# Nanobody substitutions against a fungal ferric-chelate reductase

An aspartate sits among the hydrophobic side chains of a β-sheet in the ferric-chelate reductase (NADPH) of *Colletotrichum higginsianum*. That sheet, with neighbouring loops and helices, is the site addressed here by a 125-residue nanobody. All structures and outcomes come from computational prediction of the interface, and none is measured.

Target sequence, possibly a single domain: MGHTFGRAYINHVTGTVQISVKLSRPLRFEAGQYLLLWIPRVRLFECHPFVVTSWADAEQSIADLFIKPRRGFTSSLIRYSHENVVPRLALFSGPHGVSVPVWDYEAVLMVATDNGISAQAPYLKKLVYGYNHCRGRTRQIHLVWQVTNLGIVHAAESILNPILNDDTLDDGYVHKRVPS

Starting nanobody: QVQLVESGGGSVQAGGSLRLSCAASGNIRSVNYMGWFRQGPGKEREGVASIHRYLDYPYYTDSVKGRFTISQDNAKNTIYLQMNSLKPEDTAMYFCAGLEFGPGDRLNPENWDYWGRGTQVTVSS

Numbering runs sequentially along each chain, without an antibody scheme. Initially, binder Y33 and R106 engage that aspartate, target D64, while binder L55 and F101 lie against the sheet. Every substitution is made in the nanobody, on the current lead, which at first is the starting sequence.

## F101L

Following F101L, the binder is predicted to bind less tightly, so the lead stands. The CDR3 phenylalanine rests on target Q18, D64, L65, F66 and I159. Leucine keeps Q18 and F66 but turns toward V13 and A155. The pose shifts and binder Y33 loses its hydrogen bond to target D64, suggesting that the ring helps position the nanobody.

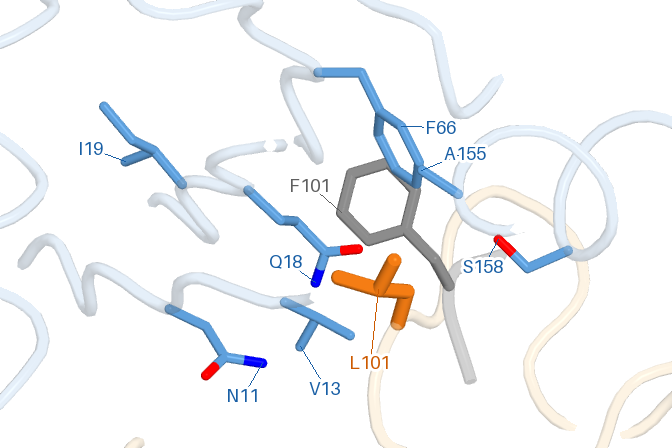
F101L near target Q18, F66 and A155, with the old side chain gray, the new one orange and target residues blue. In every panel, a dashed line is a polar contact in that particular model; the description keeps to bonds found in a majority of the models.

## P103W and W112F

Grafting P103W and W112F onto the lead loosens its modelled grip, and neither is kept. In CDR3, tryptophan 103 reaches target T53, D64 and I159 but gives up proline's backbone hydrogen bond to W55 and its contact with K125. Position 112 makes no lasting contact either way.

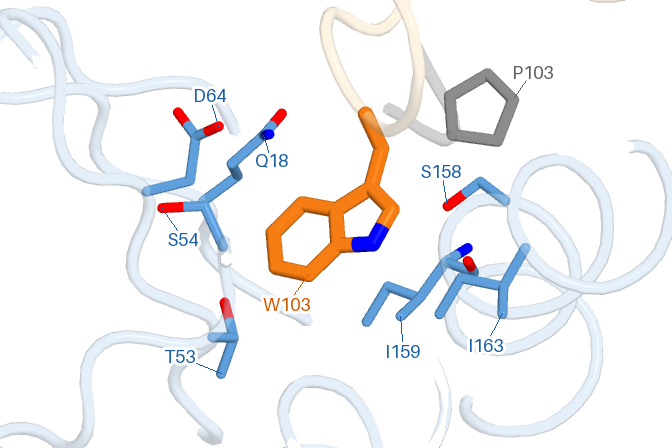
P103W near target T53, D64 and I159, with the old binder laid onto the new pose.

## V31T and Y54G

V31T with Y54G probably brings a gain in predicted affinity, and the pair is carried forward. Position 31 in CDR1 stays off the target, while glycine 54 in CDR2 sheds most of tyrosine's contact with target Y9. Hydrogen bonds appear from binder N32 to target N11 and from binder G104 to the target W55 backbone. Removing bulk may let the loops settle, although neither substitution is isolated.

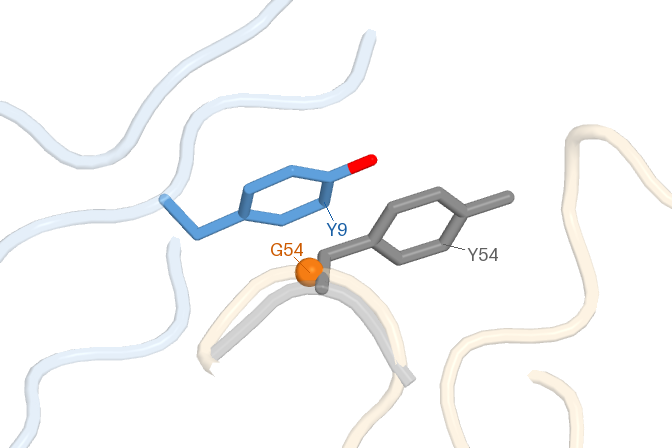
Y54G beside target Y9.

## Y57F, F101I and N108R

The Y57F, F101I and N108R variant is modelled as a weaker binder and is set aside. Phenylalanine 57 in CDR2 lacks the hydroxyl that bonds to target S61. Isoleucine 101 leaves target D64 and L65, much as leucine does. A new salt bridge from arginine 108 to target D166 apparently cannot compensate.

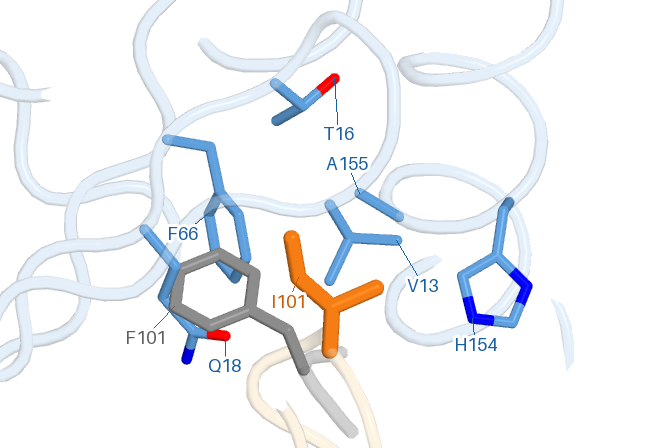
F101I near target V13, Q18 and A155, with the old binder laid onto the new pose.

## G104Y, N108E and N111Q

The G104Y, N108E and N111Q variant is expected to bind less avidly than the current lead, which remains. Within CDR3, tyrosine 104 trades the backbone bond to target W55 for contacts with I62. Glutamine 111 bonds to target D166 as well as K125, and glutamate 108 finds no partner. The pose moves, costing binder Y57 and R106 their bonds to target S61 and I62, respectively.

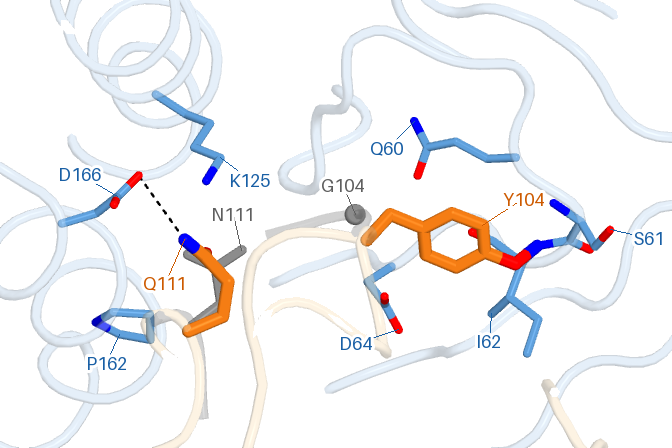
G104Y and N111Q near target I62, K125 and D166.

## S30D

Carrying S30D, the modelled complex appears far less stable, and the substitution is dropped. The CDR1 serine lies against target V13, whereas the aspartate variant cannot be placed reliably. A carboxylate beside this hydrophobic side chain may be costly to desolvate.

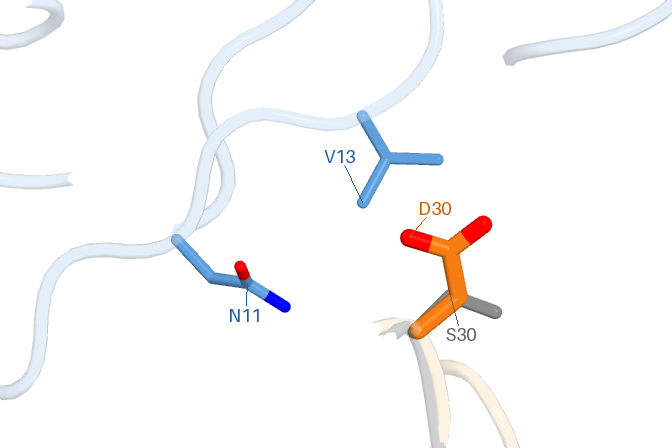
S30D near target N11 and V13, with the variant laid onto the earlier design's pose.

## T31V, G54Y and E100Y

Following T31V, G54Y and E100Y, predicted binding is much weaker, leaving the lead unchanged. The two reversions restore contact with target Y9, and the recently gained bonds to N11 and W55 disappear. Tyrosine 100 in CDR3 touches target S158 as glutamate does, so its own contribution is unclear.

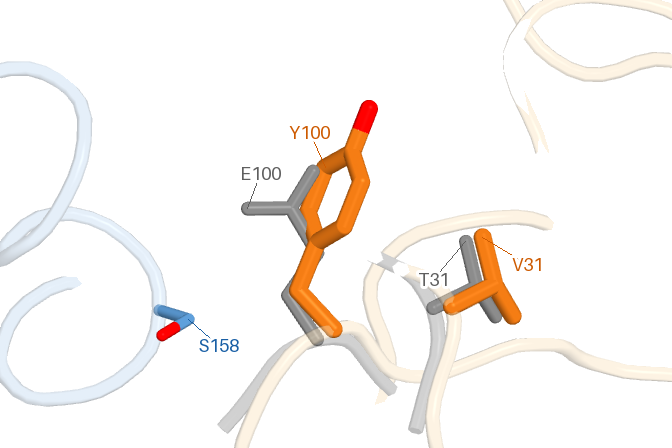
E100Y and T31V, shown with target S158.

## R29S

Grafting R29S onto the lead leaves its computed grip about the same, and it is not adopted. Serine keeps the CDR1 backbone bond to target N11 but loses arginine's bond to H12, and binder G104 releases target W55. The arginine side chain seems dispensable.

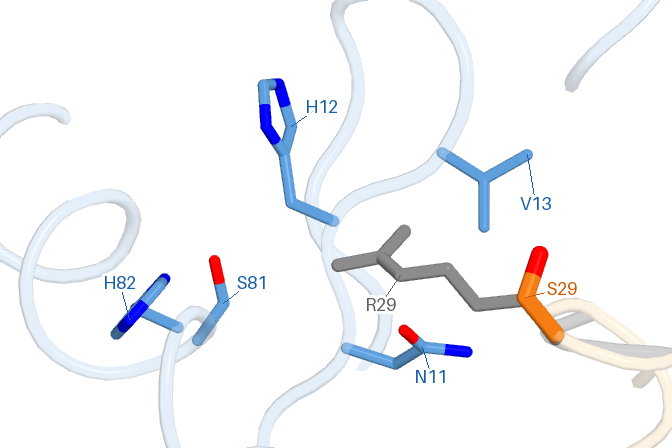
R29S near target N11, H12 and V13.

## R29N, L55R and R106L

R29N, L55R and R106L together give a large predicted loss in affinity and are discarded. No dependable pose emerges. Leucine 55 normally nestles among target R7, Y9, K22, I62 and P87, where arginine could meet repulsion. Leucine 106 also cannot form arginine's salt bridge to target D64. Either change could be responsible.

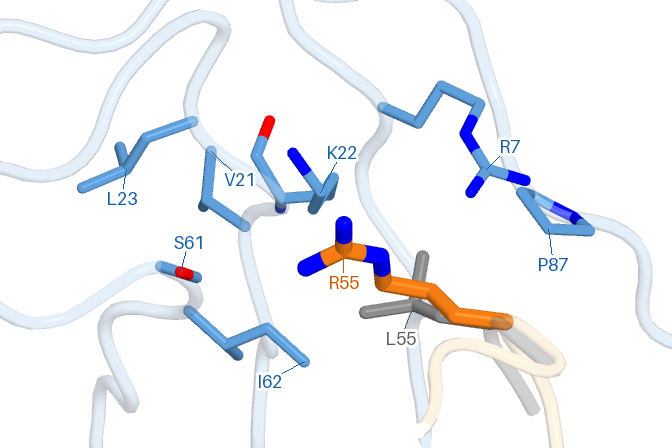
L55R near target R7, K22 and I62, with the variant laid onto the earlier design's pose.

## Y57D

The Y57D variant, modelled with the target, is seemingly a stronger binder and becomes the current lead. Aspartate gives up tyrosine's bond to target S61 but forms a salt bridge with K22, a plausible source of the gain. CDR3 also adjusts: binder F101 reaches target T53, P103 bonds to target K125, and R106 now bonds to target S61.

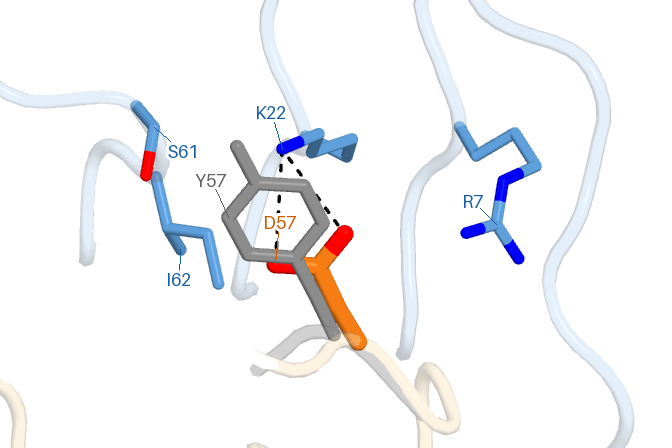
Y57D near target K22, S61 and I62.

## Y33R

The Y33R variant is expected to bind far less avidly and is not retained. The CDR1 tyrosine both lies against target D64 and hydrogen-bonds to it. Arginine could in principle pair with that acid, yet the complex has no trustworthy pose. Shape may matter more here than complementary charge.

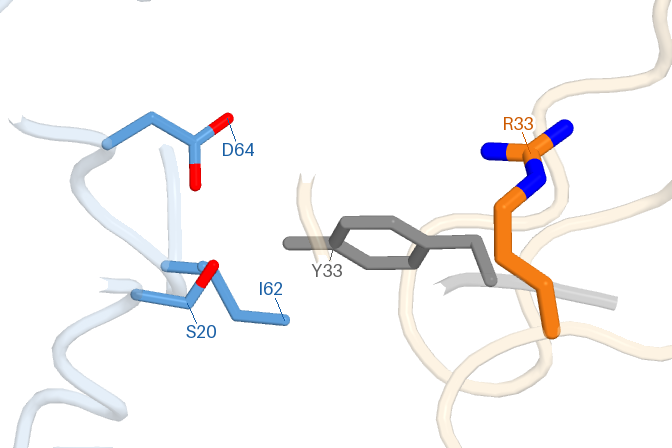
Y33R near target S20, I62 and D64.

## E100P

Carrying E100P, the predicted complex appears about as stable as the lead, which stays. Proline preserves the contact with target S158. Small gains at target S54, A58 and H133 seem to offset the loss of binder N32's bonds to target N11 and Q18.

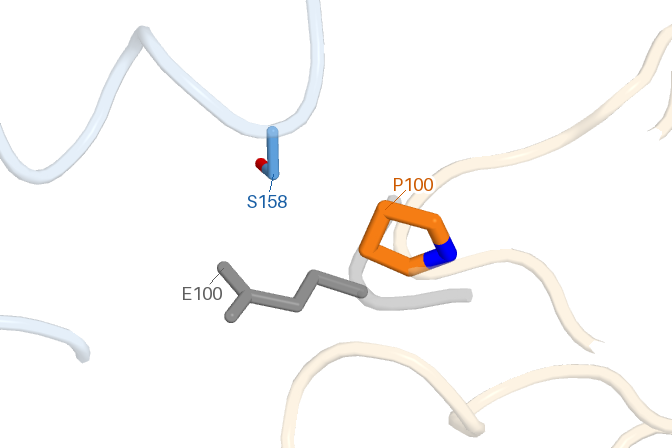
E100P beside target S158.

## L99F

Following L99F, the binder is predicted to hold about as tightly as before, so leucine remains. The CDR3 phenylalanine rests on target P162, which leucine only grazes, but the extra contact brings no evident benefit.

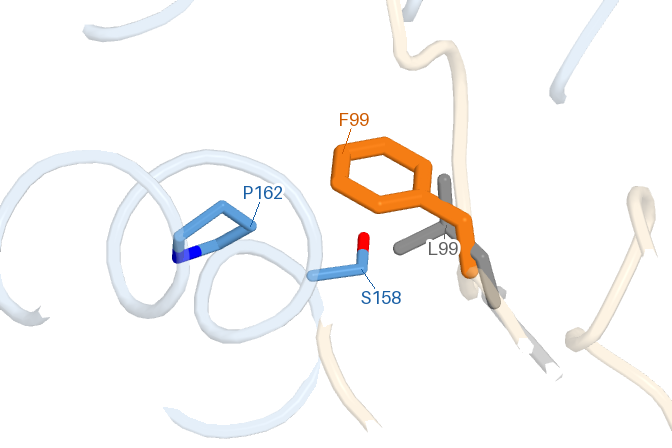
L99F near target S158 and P162.

## S30G and W112Y

Grafting S30G and W112Y onto the lead barely alters its modelled grip, and the lead is unchanged. Glycine gives up serine's contact with target V13, and binder N32 loses its bond to target N11. Position 112 still makes no lasting contact. Position 30 apparently tolerates losing its side chain better than gaining a carboxylate.

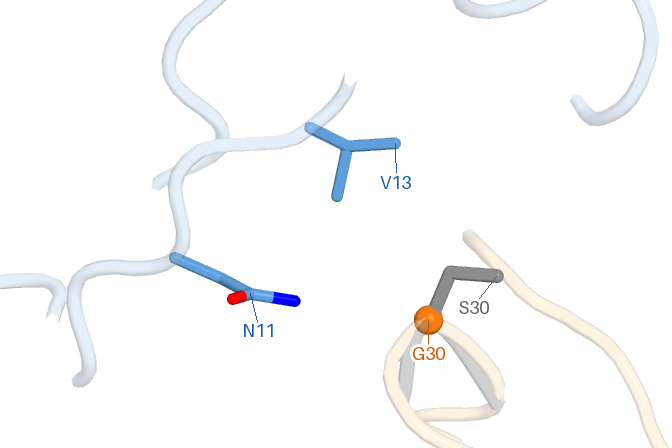
S30G near target N11 and V13.

## F101P and R106H

F101P with R106H brings a large predicted loss in affinity, and both are dropped. Proline retains only Q18 from phenylalanine's broad footprint on the target, while adding a backbone bond to S158. Histidine 106 loses the bond to target S61. The pose shifts, again consistent with an anchoring role for the ring at 101.

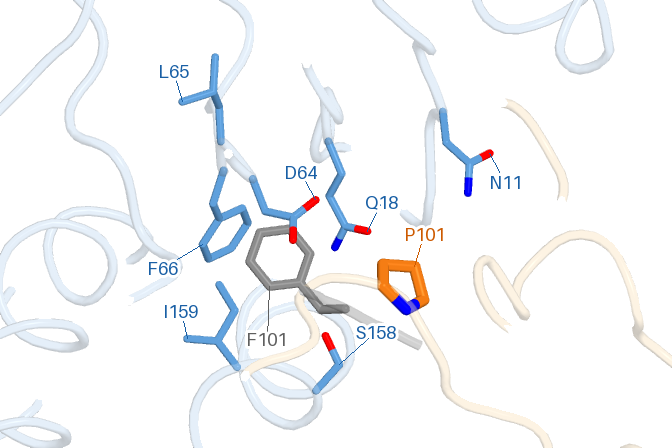
F101P near target Q18, D64, F66 and S158.

## L55F, D105S and R106K

The L55F, D105S and R106K variant is modelled as a much weaker binder and is set aside. Phenylalanine 55 touches more of the target, including A8 and V21, but loses leucine's backbone bond to R7. Serine 105 leaves the surface, and lysine 106 drops the bond to target S61. Binder Y33 and D57 lose packing against target D64 and K22, respectively. Crowding at 55 or the missing arginine could explain this.

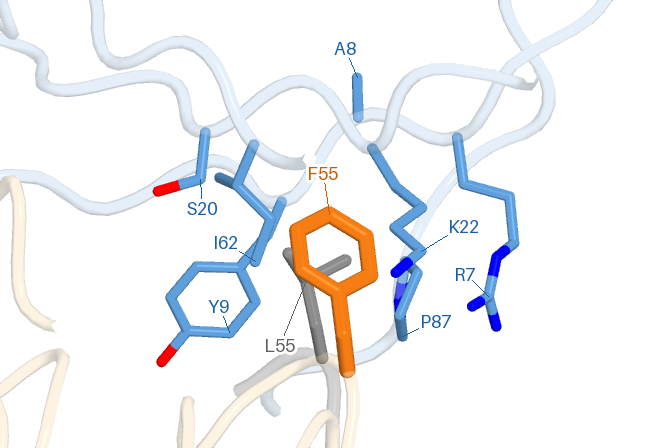
L55F near target R7, Y9, K22 and P87.

## S30G, E100P and D113Y

The S30G, E100P and D113Y variant is expected to bind more avidly than the current lead and replaces it. Glycine 30 only brushes the target, and proline 100 stays on target S158. In CDR3, tyrosine 113 covers target N161 and P162, where aspartate scarcely reaches, and binder L99 closes onto P162. Because the other two substitutions appear in earlier neutral designs, D113Y is the likeliest contributor, though it is never tested alone.

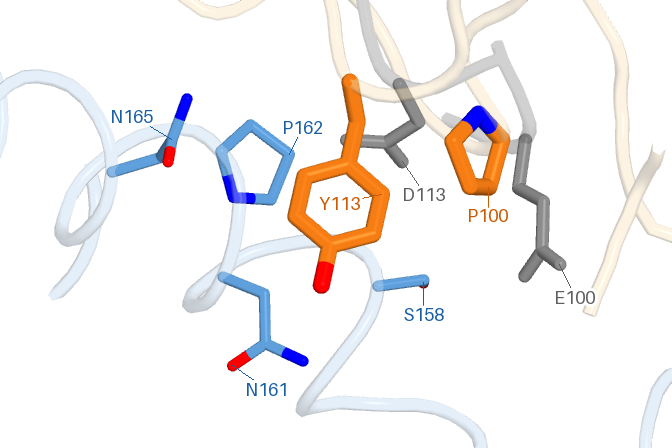
D113Y and E100P near target S158, N161 and P162.

## What the predictions favor

The best design carries S30G, V31T, Y54G, Y57D, E100P and D113Y. Its interface is modelled with confidence, and its predicted binding is far stronger than at the start.

Final nanobody: QVQLVESGGGSVQAGGSLRLSCAASGNIRGTNYMGWFRQGPGKEREGVASIHRGLDDPYYTDSVKGRFTISQDNAKNTIYLQMNSLKPEDTAMYFCAGLPFGPGDRLNPENWYYWGRGTQVTVSS

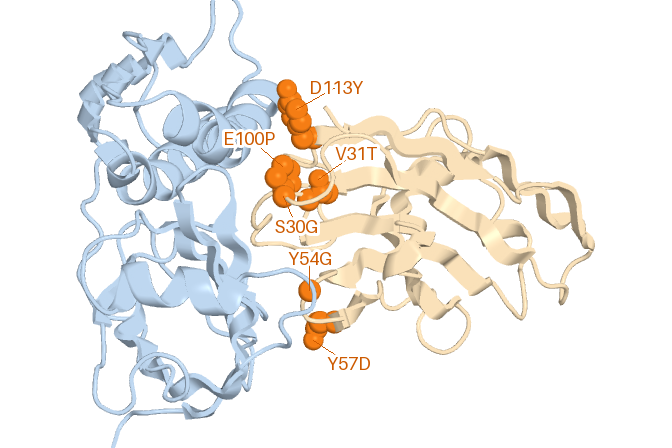
The final complex, with the target pale blue, the binder pale orange and side chains that differ from the start as orange spheres.

The predictions favor a core of binder tyrosine 33 on target D64, phenylalanine 101 across target Q18, F66 and I159, and leucine 55 between target Y9 and I62. Binder N32 and H52 supply hydrogen bonds to target N11, Q18 and S20. Around this core, the models prefer aspartate at 57 facing target K22 and, less certainly, glycine at 54 and tyrosine at 113 over target P162. Arginine 106 seems worth keeping, although it is only ever changed alongside other residues.

The models disfavor aspartate at 30, arginine at 33 and non-aromatic replacements at 101. Larger or positive side chains at 55 appear only in designs predicted to bind much more weakly, and added contacts seem to help little when they disturb the core.